# Side-chain requirements of a minibinder against a 3-oxoacyl-ACP synthase

A surface that mixes hydrocarbon, polar groups and positive charges poses a problem of balance: a binder can gain by displacing water from nonpolar side chains, but must compensate any polar group it buries. The site considered here, on the 3-oxoacyl-ACP synthase of a Flavobacteriales bacterium, presented such a mixture across helices, strands and loops.

The target sequence, possibly a single domain of the enzyme, was: MREPEHLKPAVHAACLRLLNERIRAAQAGLEQARESGTADTKSSAGDKHETARAMAQIELEKQGSVLRNLQEMDAVLLKIDPGKPVTRIAPGALLVTDQGLYYVATALGSMEIDGHTVHVISVQAPLLAAFAGLSAGDTATFRAKTYKLLQIC

The starting minibinder of 93 residues was: SEVEEFLLELEHVLDYFENYSLAFIQQNLAEVLNNFANRIGIDFDFKQFVDAIDEEKLKKAINEIIDYAIDNKIDDEGELLKFVIEVMKRKSQ

Backbone model:
Amino acid sequence: MREPEHLKPAVHAACLRLLNERIRAAQAGLEQARESGTADTKSSAGDKHETARAMAQIELEKQGSVLRNLQEMDAVLLKIDPGKPVTRIAPGALLVTDQGLYYVATALGSMEIDGHTVHVISVQAPLLAAFAGLSAGDTATFRAKTYKLLQIC
Amino acid sequence: SEVEEFLLELEHVLDYFENYSLAFIQQNLAEVLNNFANRIGIDFDFKQFVDAIDEEKLKKAINEIIDYAIDNKIDDEGELLKFVIEVMKRKSQ
């Protein structure tokens, strides 16, 4: 089995790729919403077109919000050096537990890296509140499940 | 199992509530719920229900679903999906 700390650069690179894909999709969606909203406002006729314009503006605001959140996630990832050993639960830590692998960075969910499932979570993840103050070798209970923290790397 | 994976996906959505917009949370939750239904072969669109639920009710709904599944040791995806639909419809009213 590969040493867990050697997995971090691959996990981090996958996180960057996934996030870039989501950002590009959100940018394209935002541009498409702007074009659709412009076309609707040039159509004639009354109250139905005012409602269509209002809904288009709401969608633009939602898509802008989503893009902004993805960009904030990207900024978090860019500040992390995945090659740096980490000994505490903090951004950049890979937590090896008896229940799975958790990469502390930003909330991107689960991914498969080199045959391993890795859960990518933020420092605010509810699971990490249960781990507060723990070191390698300690245990915590979260949602009726016991986790043994085997290694922080 | 599909139930355990789904519950983990819901936990990841709960991670968003501290720092992200309601629109981002709604979009990601609807995707998680729609994907769960699709993995079971059910074509159900949660988007309209999720989009009608405010932030506090969404957080409560997610925790209610997770607690229900754990407390009752639910291992049947169809049974859990039925409960998820019930909760989302109720919270959206």
């Amino acid at each position: 089995m590969r040493e867990p700390e050697h997995l971090k650069p691959a996990v981090h690179a996958a996180c960057l790729r996934l996030l870039n894909e989501r950002i590009r999709a959100a940018q394209a969606g935002l541009e498409q919403a702007r074009e659709s909203g412009t076309a609707d406002t040039k159509s004639s006729a009354g109250d139905k077109h005012e409602t269509a314009r209002a809904m288009a503006q709401i969608e633009l605001e939602k898509q802008g919000s989503v893009l902004r959140n993805l960009q904030e996630m990207d900024a978090v990832l860019l500040k992390i050096d995945p090659g740096k050993p980490v000994t505490r639960i903090a951004p950049g830590a890979l937590l090896v537990t008896d229940q799975g692998l958790y990469y502390v960075a930003t909330a991107l969910g689960s991914m498969e890296i080199d045959g391993h499932t890795v859960h990518v979570i933020s420092v605010q993840a509810p699971l990490l509140a249960a781990f507060a103050g723990l070191s390698a070798g300690d245990t915590a209970t979260f949602r009726a499940k016991t986790y043994k923290l085997l290694q922080i790397c | 199992s599909e139930v355990e994976e789904f519950l983990l996906e819901l936990e990841h959505v709960l991670d968003y509530f501290e720092n992200y917009s309601l629109a981002f949370i709604q979009q990601n939750l609807a995707e998680v719920l729609n994907n769960f239904a699709n993995r079971i072969g059910i074509d159900f669109d949660f988007k309209q229900f999720v989009d009608a639920i405010d932030e506090e009710k969404l957080k409560k709904a997610i925790n209610e679903i997770i607690d229900y599944a754990i407390d009752n040791k639910i291992d049947d995806e169809g049974e859990l999906l039925k409960f998820v639909i019930e909760v989302m419809k109720r919270k959206s009213q």

Each candidate was made from the incumbent, the best design up to that point, and compared with it. All structures and binding effects described here were computed, and none was measured.

## E11W and Y16I

In the binder's first helix, E11 lay against target F142 and formed a salt bridge with target R143, while Y16 rested on target A107 and hydrogen-bonded to its backbone. The candidate combining E11W and Y16I ranked lower than the starting design. Tryptophan still met F142 and R143 but had no charge to pair, and isoleucine only grazed A107. Either lost polar interaction could have been responsible.

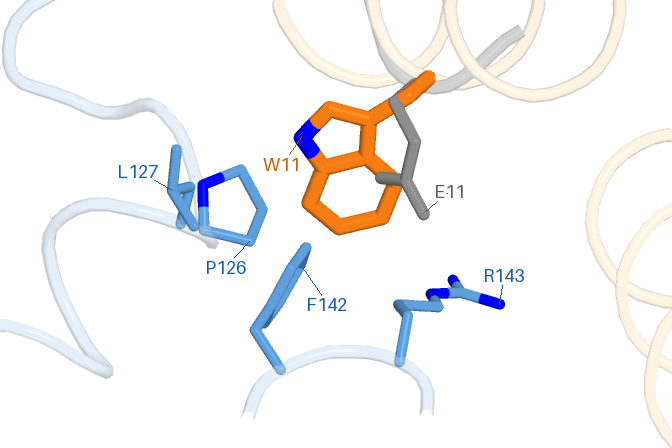
Binder substitution E11W, with the old side chain in gray, the new in orange, and target P126, L127, F142 and R143 in blue. Dashes in these pictures mark polar contacts in a single prediction; only those that persist from model to model count as bonds in the text.

## Y20F

Y20F removed the hydroxyl from a binder loop residue that lay against target N69 and M73. The predicted effect was neutral, and the incumbent stayed. Phenylalanine kept those contacts, and binder S21 gained a hydrogen bond to target S65. The ring apparently supplied most of what this position contributed.

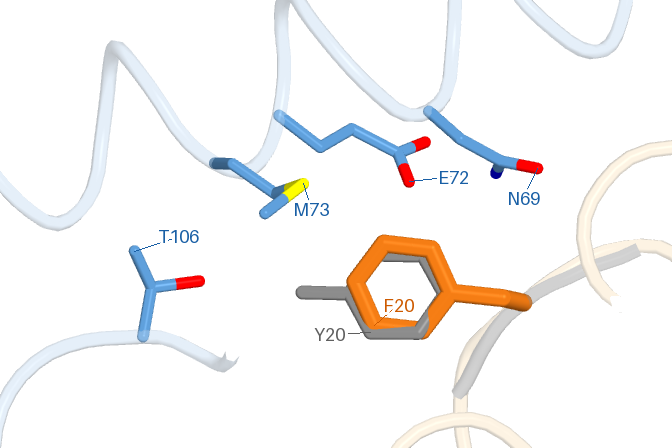
Y20F beside target N69, E72, M73 and T106.

## H12L and S21Y

H12L replaced a first-helix histidine touching target G109, and S21Y a loop serine hydrogen-bonded to target N69 through both backbone and side chain. The pair came out behind in the prediction. Leucine additionally reached target I121, while tyrosine lay along target S65 and N69 but retained only the backbone bond. Binder E31 gained a salt bridge to target R22, whereas binder D15 lost contact with target A107 and its bond to the target S122 backbone. The lost hydrogen bonds may have outweighed the gains.

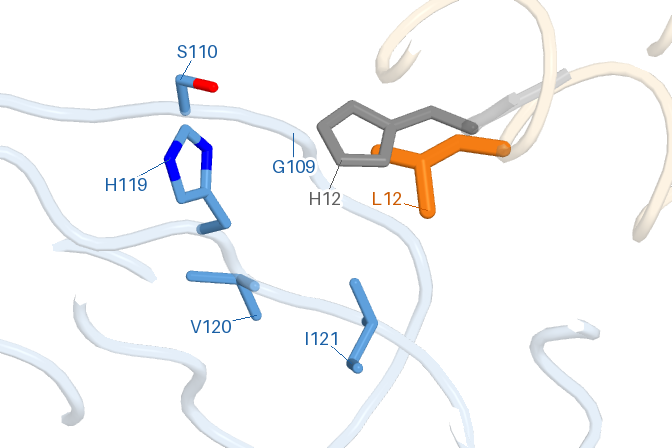
H12L among target G109, S110, H119 and I121.

## E18D and A23L

E18D shortened a loop residue with no persistent target partner, and A23L enlarged a second-helix residue resting on target K62. The calculation disfavored this candidate. Aspartate likewise found no lasting partner, leucine remained against K62, and binder S21 gained a hydrogen bond to target S65. These contacts did not explain the decline.

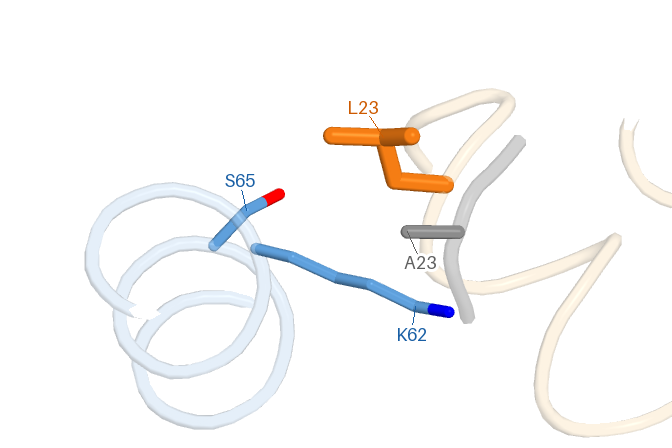
A23L next to target K62 and S65.

## L8K and L14W

L8K and L14W replaced first-helix leucines at the margin of the interface, the former brushing target H119 and the latter target P126 and R143. The predicted effect was negative. Lysine settled against H119 and bonded to the backbone of target Q99, and tryptophan pressed against P126 and R143. However, R143 lost its salt bridges with binder E11 and D67 and its contact with binder I70. The bulky indole may have disturbed the arginine, although its effect was not isolated.

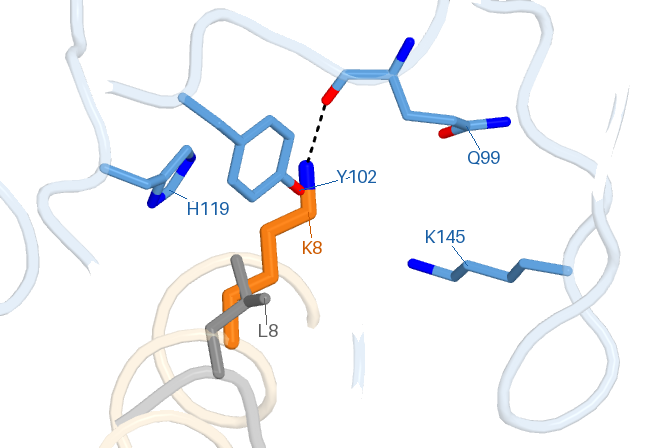
L8K with target Q99, Y102, H119 and K145.

## E11K and L14I

E11K reversed the charge of the glutamate paired with target R143, and L14I altered the leucine that skimmed target P126 and R143. This candidate ranked far lower, and the binder could not be placed reliably on the target. Repulsion between lysine and R143 was a plausible cause, but there were no dependable contacts against which to check it.

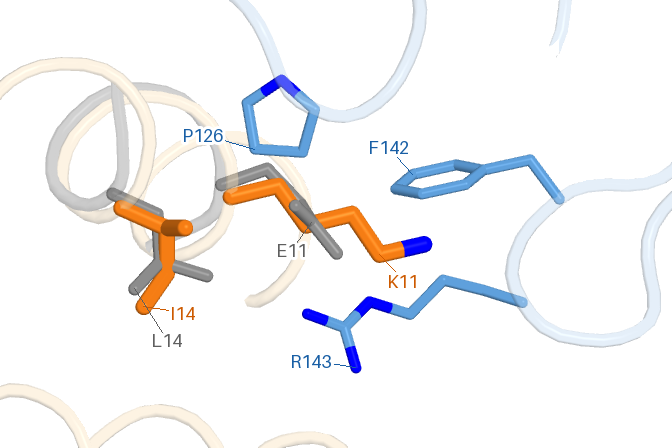
E11K and L14I, laid onto the earlier design's pose, near target P126, F142 and R143.

## D15G and N19F

Binder D15, in the first helix, nestled against target A107, S122 and A125, hydrogen-bonding to the S122 side chain and the backbones of S122 and A125. Binder loop residue N19 lightly touched target N69, E72 and Q124. Together, D15G and N19F came out behind in the prediction. Glycine merely brushed target Q124 and P126, while phenylalanine lay against Q124. New contacts from binder H12 to target I121 and binder S21 to target S65 apparently could not offset the missing aspartate network.

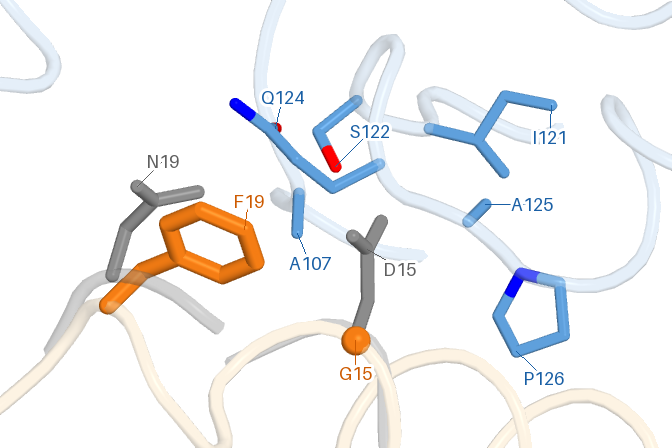
D15G and N19F facing target A107, S122, Q124 and A125.

## L8T and F24N

L8T put a small polar residue where leucine had grazed target H119, and F24N removed a second-helix ring seated on target V66, N69, L70 and M73. The candidate ranked higher and became the incumbent. Threonine made only slight contact with target S110 and H119, and asparagine retained V66 alone. Binder N19 gained a hydrogen bond to target S122, while binder Y20 left N69 and replaced binder Y16 in bonding to the target A107 backbone. This rearrangement may have helped, but the comparison could not apportion credit between the substitutions.

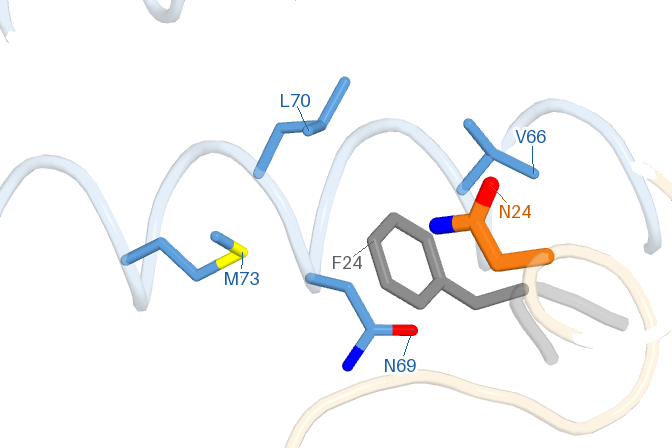
F24N opposite target V66, N69, L70 and M73.

## L14N and A23R

L14N changed the leucine lightly touching target P126 and R143, and A23R the alanine against target K62. Their predicted effect was negative. Both new residues kept the old contacts, but binder S21 lost its backbone hydrogen bond to target N69. That loss, or a positive charge placed beside K62, could have accounted for the result.

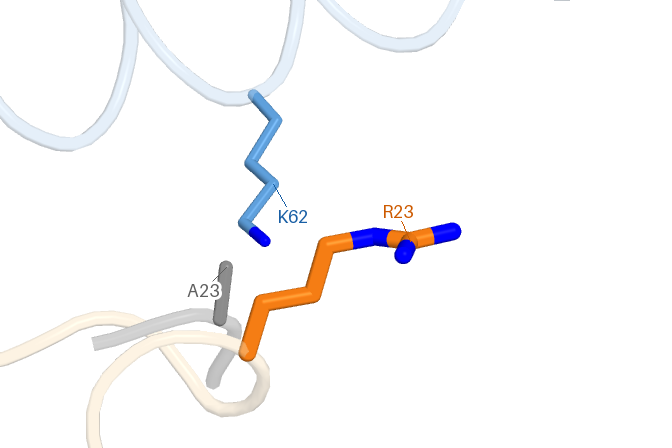
A23R alongside target K62.

## N24F

N24F restored phenylalanine where asparagine had touched only target V66. The calculation favored the reversion, which became the incumbent. The ring again covered target V66, N69, L70 and M73, probably shielding this largely nonpolar patch better than a small amide could. Binder Y16 recovered the target A107 bond from binder Y20, which returned to N69. Binder N19 exchanged its bond to target S122 for contact with target Q124, which binder E18 left.

This design differed from the start only by L8T, so the successive gains identified that substitution as favorable by itself, although its slight contacts did not reveal why.

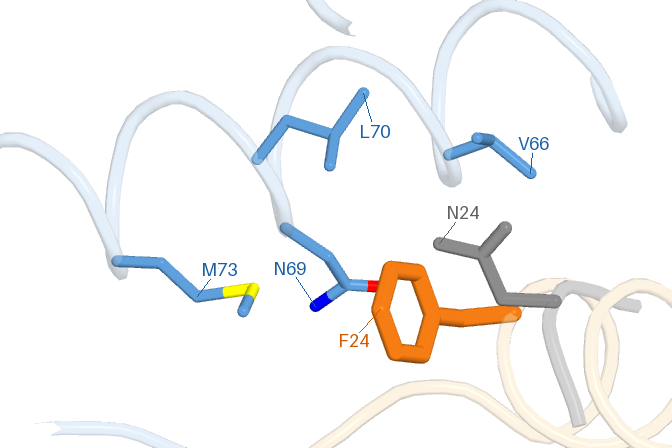
N24F with target V66, N69, L70 and M73.

## D15E and Y20W

D15E lengthened the aspartate bonded to target S122 and A125. Y20W enlarged the ring that met target N69 and M73 and, in this incumbent, hydrogen-bonded to target T106. The pair came out far behind in the prediction, with no trustworthy bound arrangement. A misplaced carboxylate or an oversized ring could each have spoiled the fit.

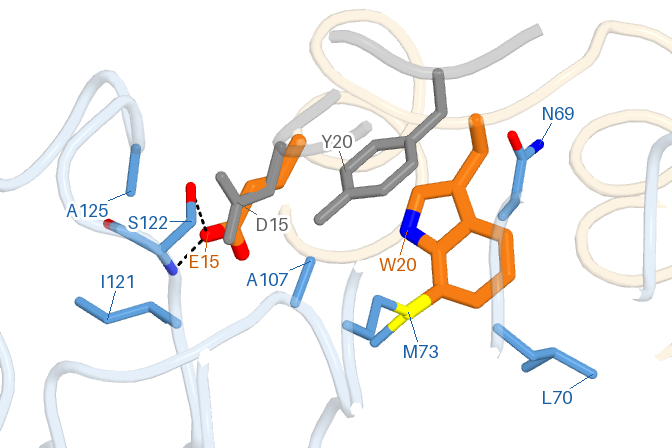
D15E and Y20W amid target N69, M73, A107, S122 and A125.

## E11P and Y16F

E11P replaced the glutamate engaging target F142 and R143, and Y16F deleted the hydroxyl bonded to the target A107 backbone. The calculation strongly disfavored this candidate and left its position on the target uncertain. Proline has neither a negative charge nor a backbone amide hydrogen, so it may have both removed the salt bridge and distorted the first helix. The share due to Y16F was unresolved.

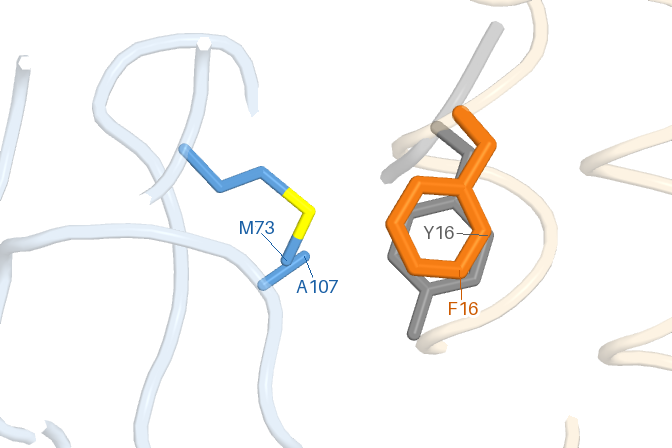
Y16F near target M73 and A107.

## E11K and F24V

E11K put lysine in place of the acidic partner of target R143, while F24V shrank the residue covering target V66, N69, L70 and M73. The predicted effect was strongly negative, and no reliable complex emerged. Both candidates containing E11K had behaved this way, consistent with charge repulsion, though reduced nonpolar coverage could also have contributed here.

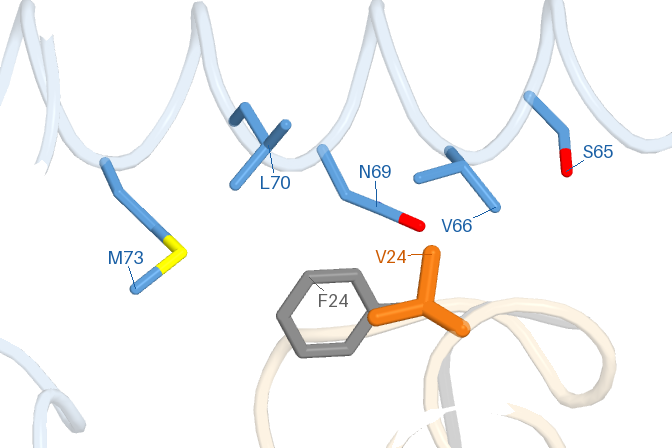
F24V, superposed on the earlier design's pose, with target V66, N69, L70 and M73.

## Y16L and E18A

Y16L removed the tyrosine that rested on and bonded to target A107, and E18A trimmed a loop glutamate lacking any stable target contact. This candidate came out ahead in the prediction, and both substitutions were carried forward. Leucine only skimmed target M73 and A107, but alanine settled against target Q124, and binder N19 converted its contact with Q124 into a hydrogen bond. A better-seated loop may have explained the gain. Neither substitution was isolated, but the tyrosine's bond was evidently dispensable in this setting.

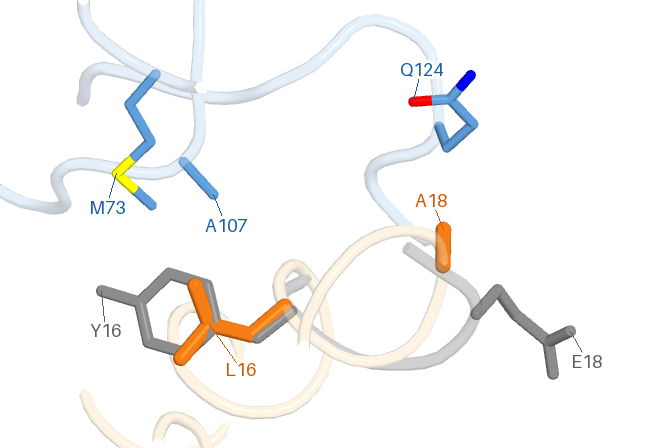
Y16L and E18A beside target M73, A107 and Q124.

## D15S

D15S alone replaced the aspartate that touched target A107 and bonded to target S122 and A125. It ranked far lower than the incumbent. Serine retained only contact with A125. Binder H12 exchanged its interactions with target S110 and H119 for contact with target A107 and L108, and binder Y20 lost its bond to target T106. A short, neutral side chain apparently could not anchor this region as the carboxylate had.

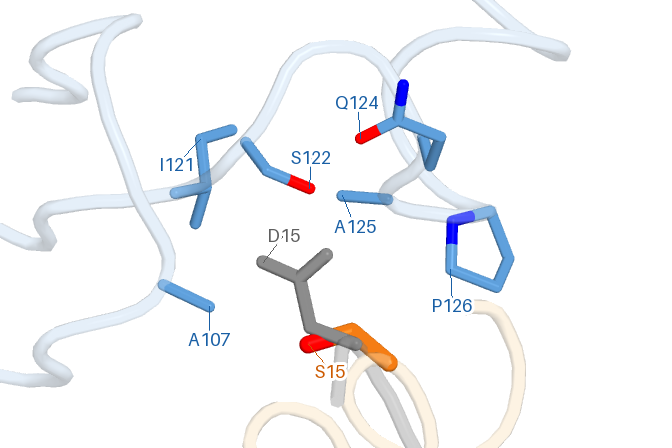
D15S among target A107, S122, Q124 and A125.

## D15M

D15M introduced a flexible nonpolar chain in place of the same aspartate, the partner of target S122 and A125. The calculation heavily disfavored it. Methionine fitted against target A107, I121 and A125 but made none of the hydrogen bonds, suggesting that filling the space was no substitute for satisfying its polar groups.

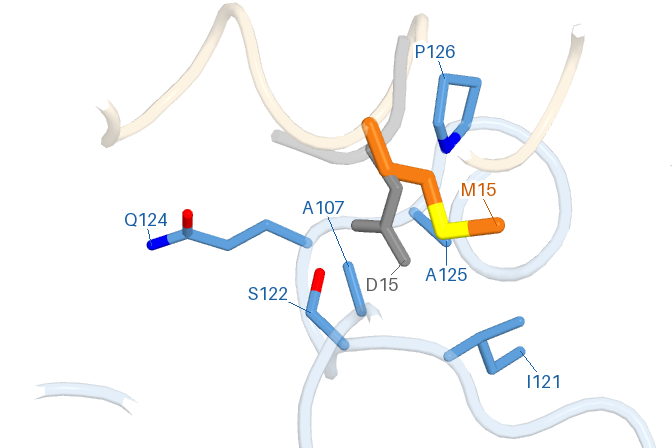
D15M with target A107, I121, S122 and A125.

## A18S and F24Y

A18S and F24Y each added a hydroxyl, the first beside target Q124 and the second on the ring covering target V66, N69, L70 and M73. The predicted effect was negative. Serine maintained the Q124 contact, whereas tyrosine kept only V66 and L70. The hydroxyl may have shifted the ring on this mostly nonpolar patch, though a cost from serine could not be excluded.

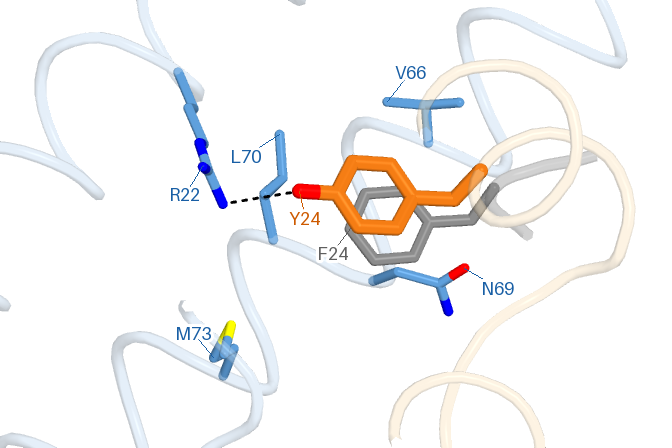
F24Y facing target R22, V66, N69, L70 and M73.

## D15I and Y20S

D15I replaced the carboxylate bonded to target S122 and A125, and Y20S removed the tyrosine engaging target N69, M73 and T106. The candidate ranked far lower. Isoleucine lay against target A125 and P126 without hydrogen bonding, and serine scarcely reached N69. Binder H12 gained contact with target I121 but lost its bond to target S110, and binder A18 parted from target Q124. The combined loss of a polar anchor and an aromatic contact was the likely cause.

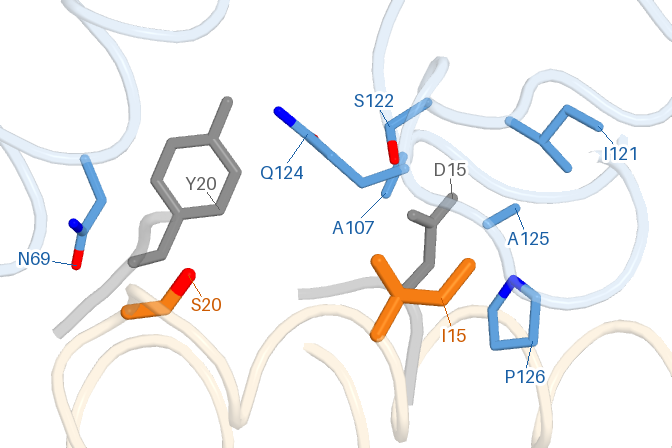
D15I and Y20S near target N69, A107, S122, A125 and P126.

## The final design and the preferences of the site

The best design overall carried L8T, Y16L and E18A. It ranked far higher than the start, and its interface was predicted with confidence.

Its sequence was: SEVEEFLTELEHVLDLFANYSLAFIQQNLAEVLNNFANRIGIDFDFKQFVDAIDEEKLKKAINEIIDYAIDNKIDDEGELLKFVIEVMKRKSQ

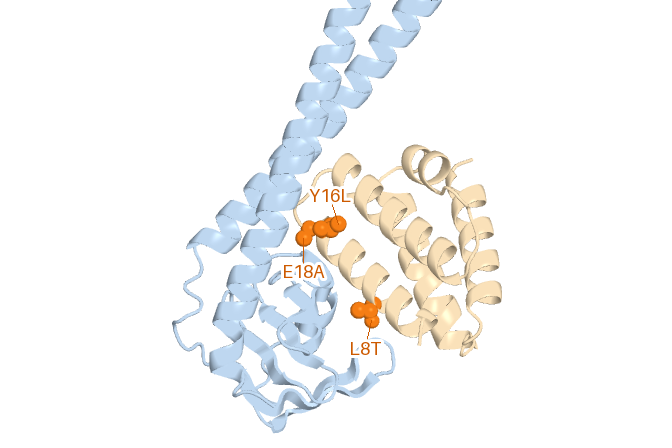
The whole final complex, with the target in pale blue, the binder in pale orange and the side chains differing from the start as orange spheres.

The predictions most clearly favored aspartate at binder position 15, accepting hydrogen bonds from target S122 and A125. Every candidate that replaced it fell behind, including the single substitutions to serine and methionine. They also favored glutamate at position 11, which joined binder N63, I66, D67 and I70 of the fourth helix around target R143, although that evidence came from paired substitutions.

On the target's helical patch, the calculation preferred phenylalanine at binder position 24, spanning target V66, N69, L70 and M73, supported by tyrosine or phenylalanine at binder position 20 and by binder S21 bonded to N69. Around these contacts, the preferred binder had threonine at 8, leucine at 16 and alanines at 18 and 23, with H12 bonded to target S110 and H119, and N19 to target Q124.

The predictions argued against lysine or proline at binder position 11, bulky residues at 14, 21 and 23, and small or more polar residues at 24, though most of these were tested only in pairs. Added contact repeatedly failed to compensate for lost polar interactions. The favored binder satisfied the hydrogen-bond donors of target S122 and A125, paired target R143 with acidic residues, and covered the helical patch with aromatic rings.